Student: The target is a MarR family transcriptional regulator from Pseudomonas.

Target sequence: MLDLKNPAVQHAAMEAFFFGYQAFTSKPDEMLARRGLSRVHHRILFFIAKYPGLSVKEMLGYLGVSKQALNTPLRQLMEMDLVQSSTADDDKRKRQLGLTAEGSKLEKSLRREQARLLERAFGEAGADAVEGWLKVNQTLGGARQDEPEGT

Starting minibinder: MSEEGLTEAERYLRSFIRFVEAFLRNLERALERAGGNEALLENIEEDVEMFLRFLEYFLRTYRRLRAEEEQ

Modelled complex:
């Protein structure tokens, strides 16, 4: 039985997160780099795909970054016709973000590659391990997932 | 080399050394793949920032283990 307070167990968990993250981002990094795009662009594409109609303010909350850190990569995605902006029906001062057809194709291809990695890892680890992995990661991320910062 | 007879702090330090070696190997491969590509170099910076946070955790833990062993 694992001792959850043992520093060796905690260190092993941190190493697994670190190298797992590198593996999870490896193929998407290569695909994005062909277009001059980095991980921040991928995060933007991901959240817009997950929350169609997302405002810039809501995006800042999910990403946990400053407006300055978001503005340049968001503008780049719009200039490349991957992201589009429109005015909300109920408030013309609100800007809503969406993926274009090309942005949706890119986001889907990135998601497909990540799904392939997960399918291999989950197949090797088994259902009990996947359930545990989900519980741990959802606990770690729970406070940020429920609401964007600042209304 | 056998880890029998090592203190907990010494075992932890040896484990950390192996982790750093793996990180450096991965960093070398990432740099080679980047080939000067600015987006990939930016991603490498992010990896190094994450690694720095792990170093901070290691140091705190290592100091605690050494202090416990000296009592």
């Amino acid at each position: 039985m694992l001792d959850l307070k043992n520093p060796a167990v905690q260190h092993a968990a941190m190493e697994a997160f670190f190298f797992g993250y590198q593996a999870f981002t490896s193929k998407p990094d290569e695909m994005l780099a062909r277009r001059g795009l980095s991980r921040v662009h991928h995060r933007i594409l991901f959240f817009i795909a997950k929350y169609p109609g997302l405002s810039v303010k809501e995006m800042l909350g999910y990403l946990g970054v400053s407006k300055q850190a978001l503005n340049t990569p968001l503008r780049q995605l719009m200039e490349m016709d991957l992201v589009q902006s429109s005015t909300a029906d109920d408030d013309k001062r609100k800007r809503q973000l969406g993926l274009t057809a090309e942005g949706s194709k890119l986001e889907k291809s990135l998601r497909r590659e990540q799904a392939r990695l997960l399918e291999r890892a989950f197949g090797e680890a088994g259902a009990d391990a996947v359930e545990g992995w989900l519980k741990v990661n959802q606990t770690l991320g729970g406070a940020r997932q429920d609401e964007p910062e600042g209304t | 080399m056998s880890e029998e007879g090592l203190t907990e702090a010494e075992r932890y330090l040896r484990s950390f050394i192996r982790f750093v070696e793996a990180f450096l190997r991965n960093l070398e491969r990432a740099l080679e793949r980047a080939g000067g590509n600015e987006a990939l170099l930016e991603n490498i910076e992010e990896d190094v920032e994450m690694f720095l946070r792990f170093l901070e955790y290691f140091l705190r833990t290592y100091r605690r283990l050494r202090a416990e062993e000296e009592q």

Tutor: Every structure and change in binding here is a computational prediction, unconfirmed by measurement.

Student: The binder's Ala22 rests against target Phe19. True or false: p.Ala22Arg weakens binding.

Tutor: False, predicted binding is stronger, and this design becomes the current lead. Arg22 still meets target Phe19, and binder Asn43 gains contact with target Ser38. The longer side chain may cover the aromatic ring better.

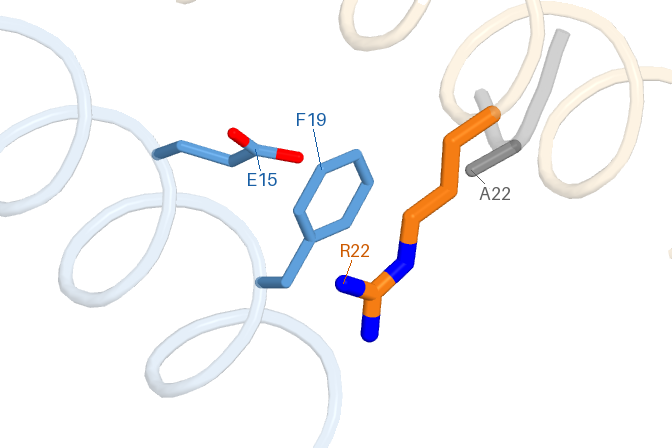
The p.Ala22Arg site with target Glu15 and Phe19, showing the old side chain in gray, the new in orange and target residues in blue. Dashes in these pictures mark polar contacts in a single prediction; only those that persist from model to model count as bonds in the text.

Student: Binder Leu13, in the first helix, has no lasting target contact. How does p.Leu13Lys fare against the current lead?

Tutor: It is predicted to fare better and is carried forward. Lys13 also stays off the target, though binder Asn43 now nestles against target Asp29. The contacts offer no clear explanation.

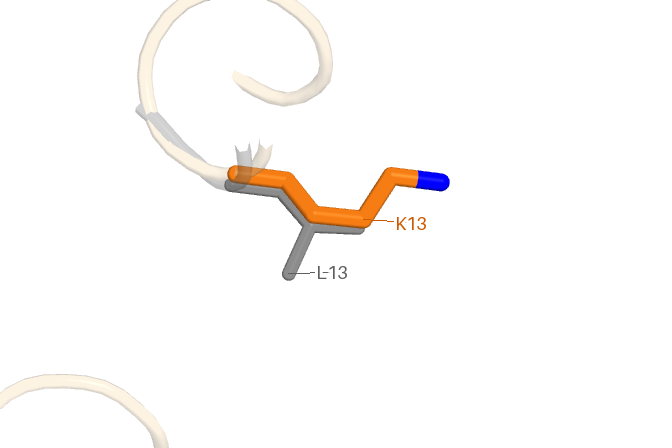
The p.Leu13Lys site, with no target residue near enough to draw.

Student: Binder Glu8 grazes target Asn6 and Pro7, while Arg22 lies on target Phe19. Would p.Glu8Gln/p.Arg22Ser make the complex more or less stable?

Tutor: Less stable, as modelled, so neither is kept. Both new residues retain those partners, but binder Asn43 loses target Ser38. Shortening residue 22 may undo the earlier gain, though the two effects cannot be separated.

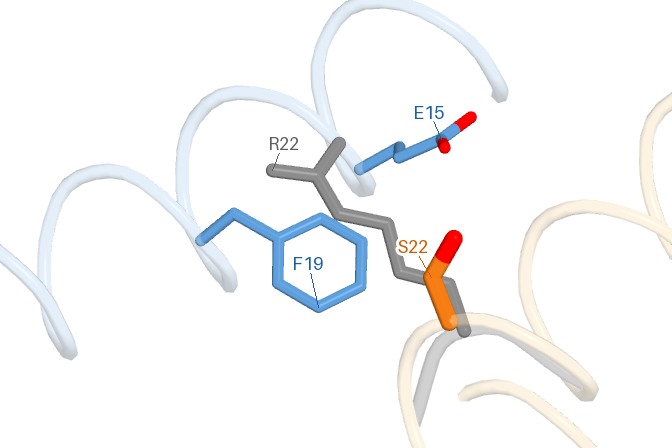
The p.Arg22Ser site with target Glu15 and Phe19.

Student: In the second helix, binder Asn43 touches target Ser38 and hydrogen-bonds to target Asp29 and the Arg39 backbone. What's the likely effect of p.Asn43Gly?

Tutor: No real change is predicted, and the current lead stays. Gly43 keeps only a backbone hydrogen bond to target Arg39, and binder Ala39 loses target Gly36. Why these losses cost so little is unclear.

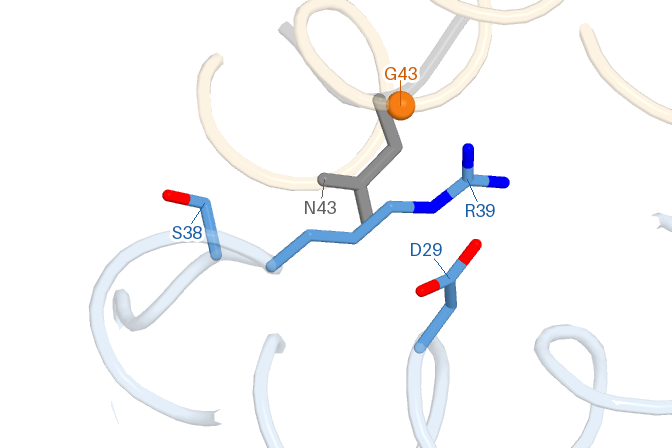
The p.Asn43Gly site with target Asp29, Ser38 and Arg39.

Student: Asn37, in the binder's loop, brushes target Ala33. Does p.Asn37Ile build on, match or undermine the current lead?

Tutor: It undermines predicted binding and is dropped. Ile37 has no stable target contact, and binder Tyr12, Ser15 and Asn43 lose their respective links to target Pro7, His11 and Ser38. A branched, nonpolar residue may suit this loop poorly.

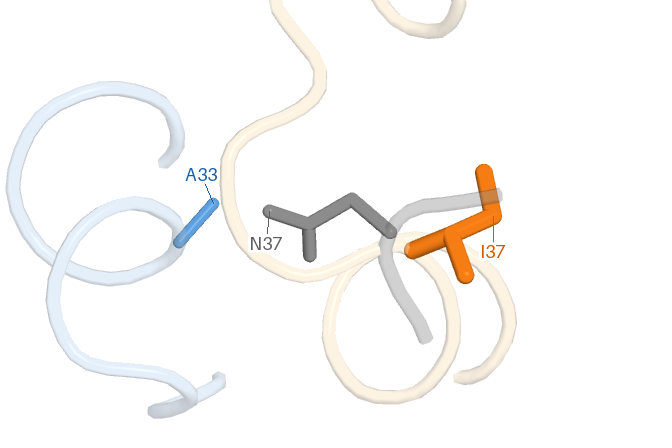
The p.Asn37Ile site with target Ala33.

Student: Binder Phe54 sits against target Met14 and Phe18, while Arg63 has no regular partner on the target. Briefly: p.Phe54Leu/p.Arg63Glu and binding?

Tutor: The pair improves predicted binding, and both join the current lead. Leu54 keeps the same partners, Glu63 stays off the interface, and binder Phe58 now reaches target His11 and Met14. The smaller leucine may let the helix settle closer, but either substitution could be responsible.

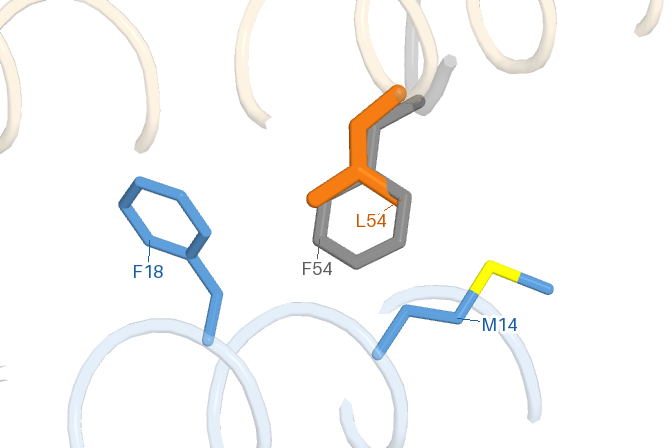
The p.Phe54Leu site with target Met14 and Phe18.

Student: The binder's own Phe19 nestles among target Glu15, Phe18 and Phe19. True or false: p.Phe19Arg weakens binding.

Tutor: True, predicted binding is far weaker, so phenylalanine stays. No reliable bound arrangement emerges, leaving no new contacts to describe. Placing a charge in this largely aromatic patch probably disrupts the hydrophobic center of the interface.

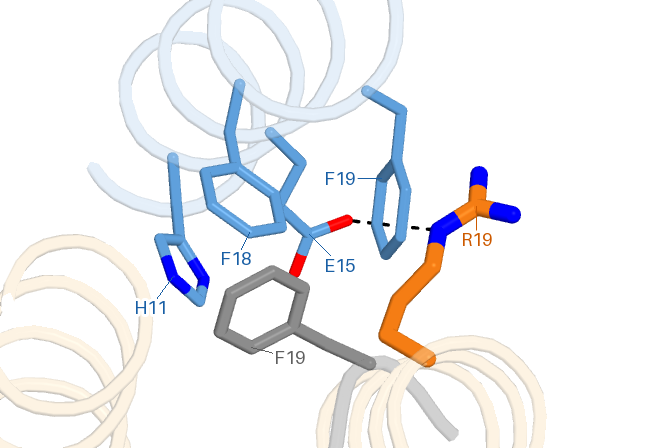
The p.Phe19Arg site with target His11, Glu15, Phe18 and Phe19.

Student: Binder Asp47 hydrogen-bonds to target Gln22 and forms a salt bridge with target Arg39. How does p.Asp47Ala compare with the current lead?

Tutor: It fares far worse in the prediction and is set aside. Ala47 only skims target Phe18 and Gln22. Binder Asn26 also loses its hydrogen bond to target Gln22, and binder Ala39 loses target Ala33 and Gly36. The carboxylate probably anchors a polar network that a methyl group cannot support.

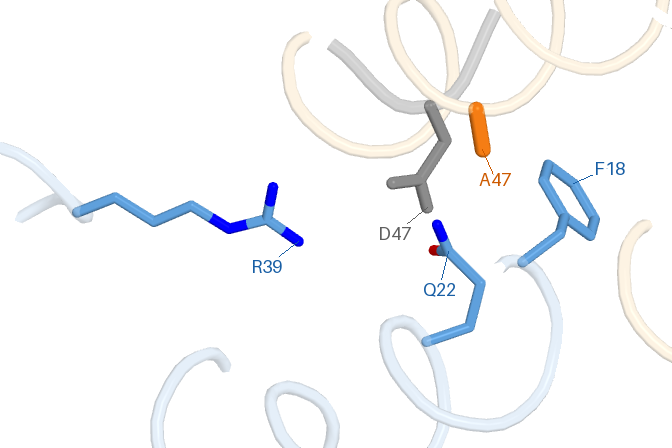
The p.Asp47Ala site with target Phe18, Gln22 and Arg39.

Student: Binder Ser15 hydrogen-bonds to target His11. With p.Ser15Pro, would the complex be more or less stable?

Tutor: About equally stable, by prediction, so the current lead stands. Pro15 makes only glancing contact with target His11, suggesting the hydrogen bond is dispensable. Proline often strains helices, but no clear penalty appears here.

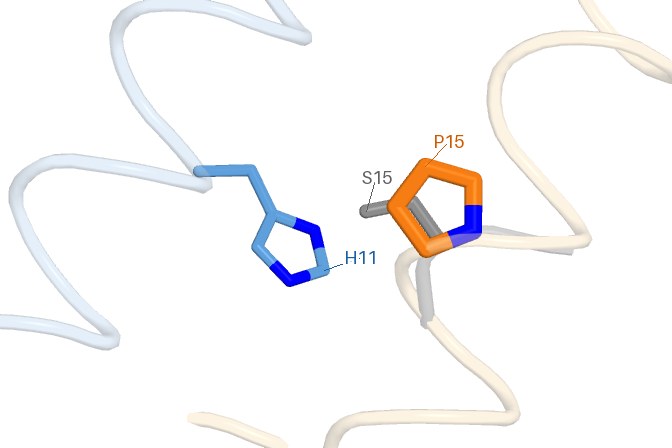
The p.Ser15Pro site with target His11.

Student: In the current lead, binder Asn37 hydrogen-bonds to the backbone of target Ala33. What's the likely effect of p.Asn37Tyr?

Tutor: A large predicted loss in binding, so asparagine stays. Tyr37 leans on target Ala33 without that bond. Binder Ala39 loses target Gly36 and Leu37, and binder Glu42 loses a hydrogen bond to target Ser38. The bulky ring may push this end of the binder away from the target's loop.

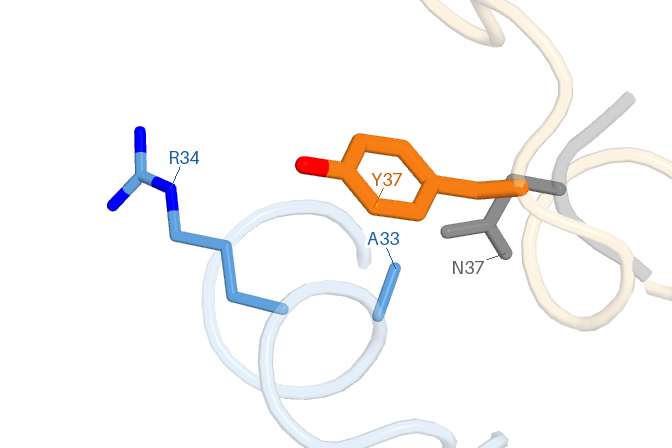
The p.Asn37Tyr site with target Ala33 and Arg34.

Student: Near that same Asn37 bond, binder Arg33 forms a salt bridge with target Glu30. Does p.Arg33Ile/p.Asn37Glu build on, match or undermine the current lead?

Tutor: It undermines computed binding, and neither is kept. Ile33 touches target Glu30 without pairing charges, Glu37 scarcely reaches target Ala33, and binder Met50 loses target Tyr21. Losing either polar link, or both, could explain it.

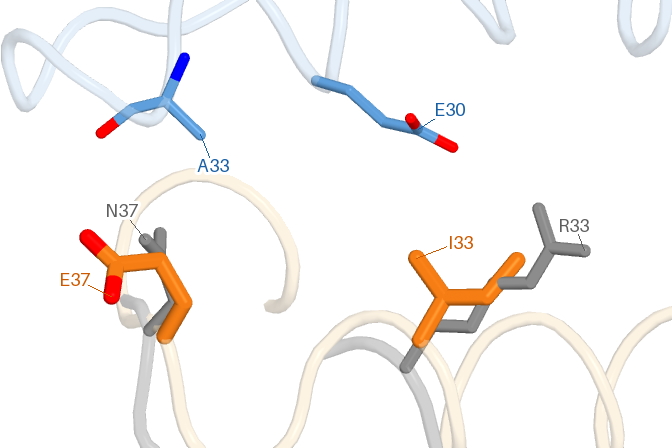
The p.Arg33Ile/p.Asn37Glu sites with target Glu30 and Ala33.

Student: Binder Asn43 still fits against target Asp29, Ser38 and Arg39. Briefly: p.Asn43Glu and binding?

Tutor: It greatly impairs predicted binding and is discarded. The binder cannot be placed on the target with confidence. Since glycine is tolerated, the likely trouble is the added length and negative charge beside target Asp29, more than the loss of asparagine's contacts.

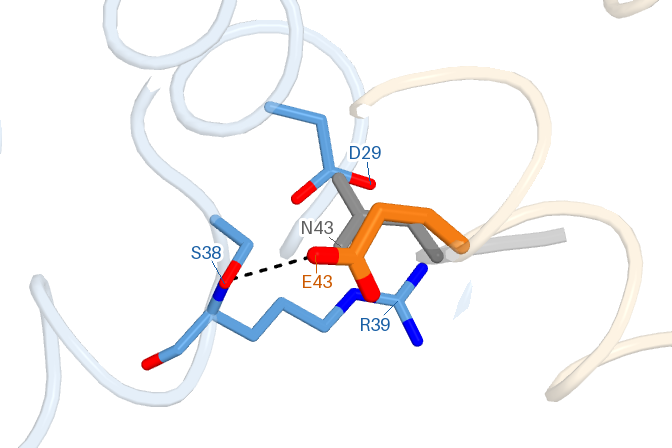
The p.Asn43Glu site with target Asp29, Ser38 and Arg39.

Student: Binder Asn26 hydrogen-bonds to target Gln22. True or false: p.Asn26Val weakens binding.

Tutor: False; predicted binding barely shifts, and the current lead is unchanged. Val26 rests on target Phe19 instead, and binder Arg22 gains a salt bridge with target Glu15. These may offset the missing hydrogen bond.

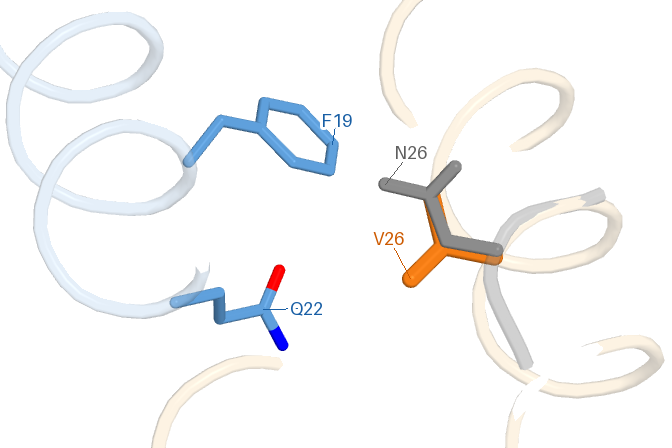
The p.Asn26Val site with target Phe19 and Gln22.

Student: Binder Phe23 contacts target Phe18, and binder Phe58 covers target His11 and Met14. How does p.Phe23Val/p.Phe58Asn fare against the current lead?

Tutor: It is predicted to fare worse, so both rings stay. Val23 touches target Phe18 and Phe19, Asn58 hydrogen-bonds to target His11 but leaves Met14, and binder Phe19 gains target His11. The new contacts probably fail to replace the lost hydrophobic bulk, though neither substitution can be blamed alone.

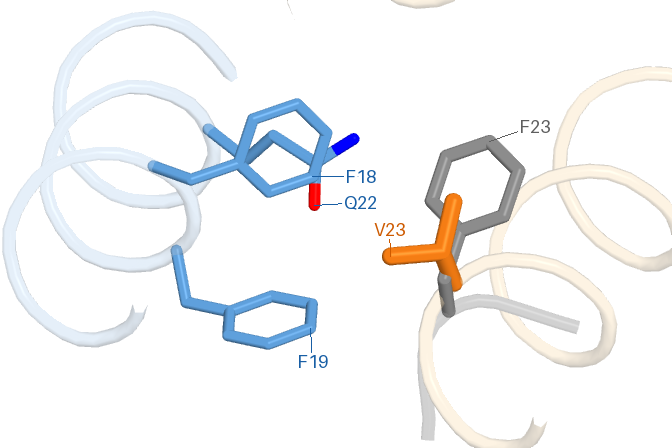
The p.Phe23Val site with target Phe18, Phe19 and Gln22.

Student: Binder Tyr12 lies against target Pro7 and His11. Would p.Tyr12Ile make the complex more or less stable?

Tutor: About equally stable in the model, and it is not carried forward. Ile12 keeps both partners and adds target Ala8, while binder Phe58 loses target Met14. Nonpolar bulk seems sufficient here, even without a ring.

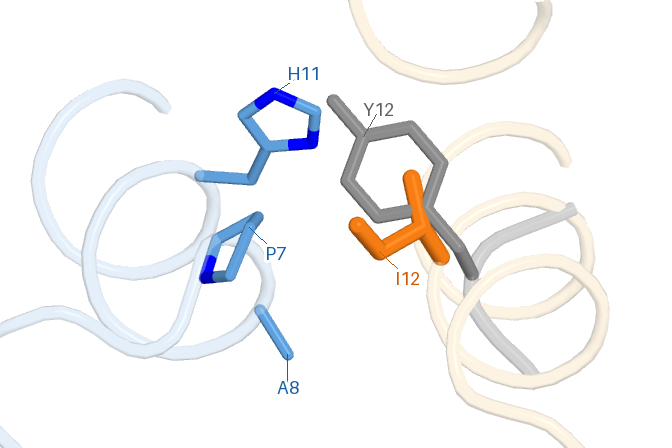
The p.Tyr12Ile site with target Pro7, Ala8 and His11.

Student: Binder Ala9 has no persistent target contact, and binder Phe16 just brushes target His11. What's the likely effect of p.Ala9Ser/p.Phe16Ile?

Tutor: A predicted gain in binding, making this the current lead. Ser9 stays off the target and Ile16 still only brushes target His11, but binder Ser15 now settles against that histidine. A subtle adjustment of the first helix is possible, but the contacts single out neither substitution.

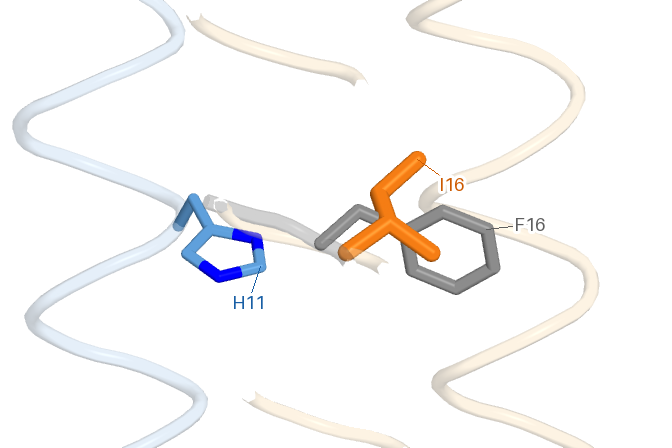
The p.Phe16Ile site with target His11.

Student: Which design is best overall?

Tutor: That one, carrying p.Ala9Ser/p.Leu13Lys/p.Phe16Ile/p.Ala22Arg/p.Phe54Leu/p.Arg63Glu. Its predicted binding is far better than the starting design's, and its interface is modelled with confidence.

Final sequence: MSEEGLTESERYKRSIIRFVERFLRNLERALERAGGNEALLENIEEDVEMFLRLLEYFLRTYERLRAEEEQ

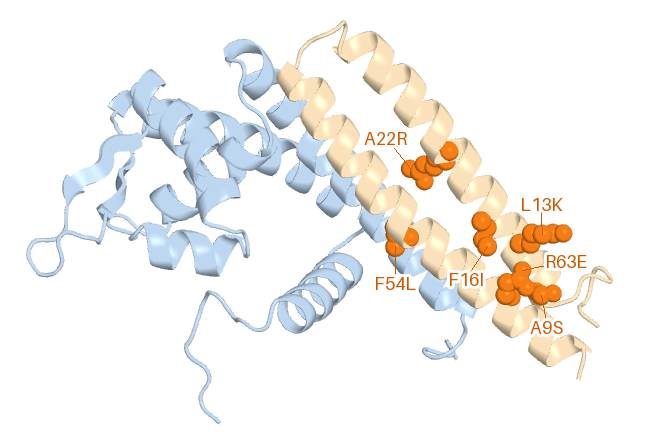
The whole final complex, with the target pale blue, the binder pale orange and side chains that differ from the start as orange spheres.

Student: What does this target want from a binder?

Tutor: The predictions favor a hydrophobic face over target Met14, Phe18 and Phe19, supplied by binder Phe19, Phe23, Met50, Phe51, Leu54, Tyr57 and Phe58, with the long Arg22 alongside. Next to it, they favor short polar side chains: binder Asp47 for target Gln22 and Arg39, and binder Asn37 for the backbone of target Ala33. Binder positions 12, 15 and 26 appear more forgiving, and 43 accepts asparagine or glycine.

In the binder, they argue against arginine at 19, glutamate at 43, removing the carboxylate at 47, larger residues at 37, and shrinking the side chains at 23 and 58 together.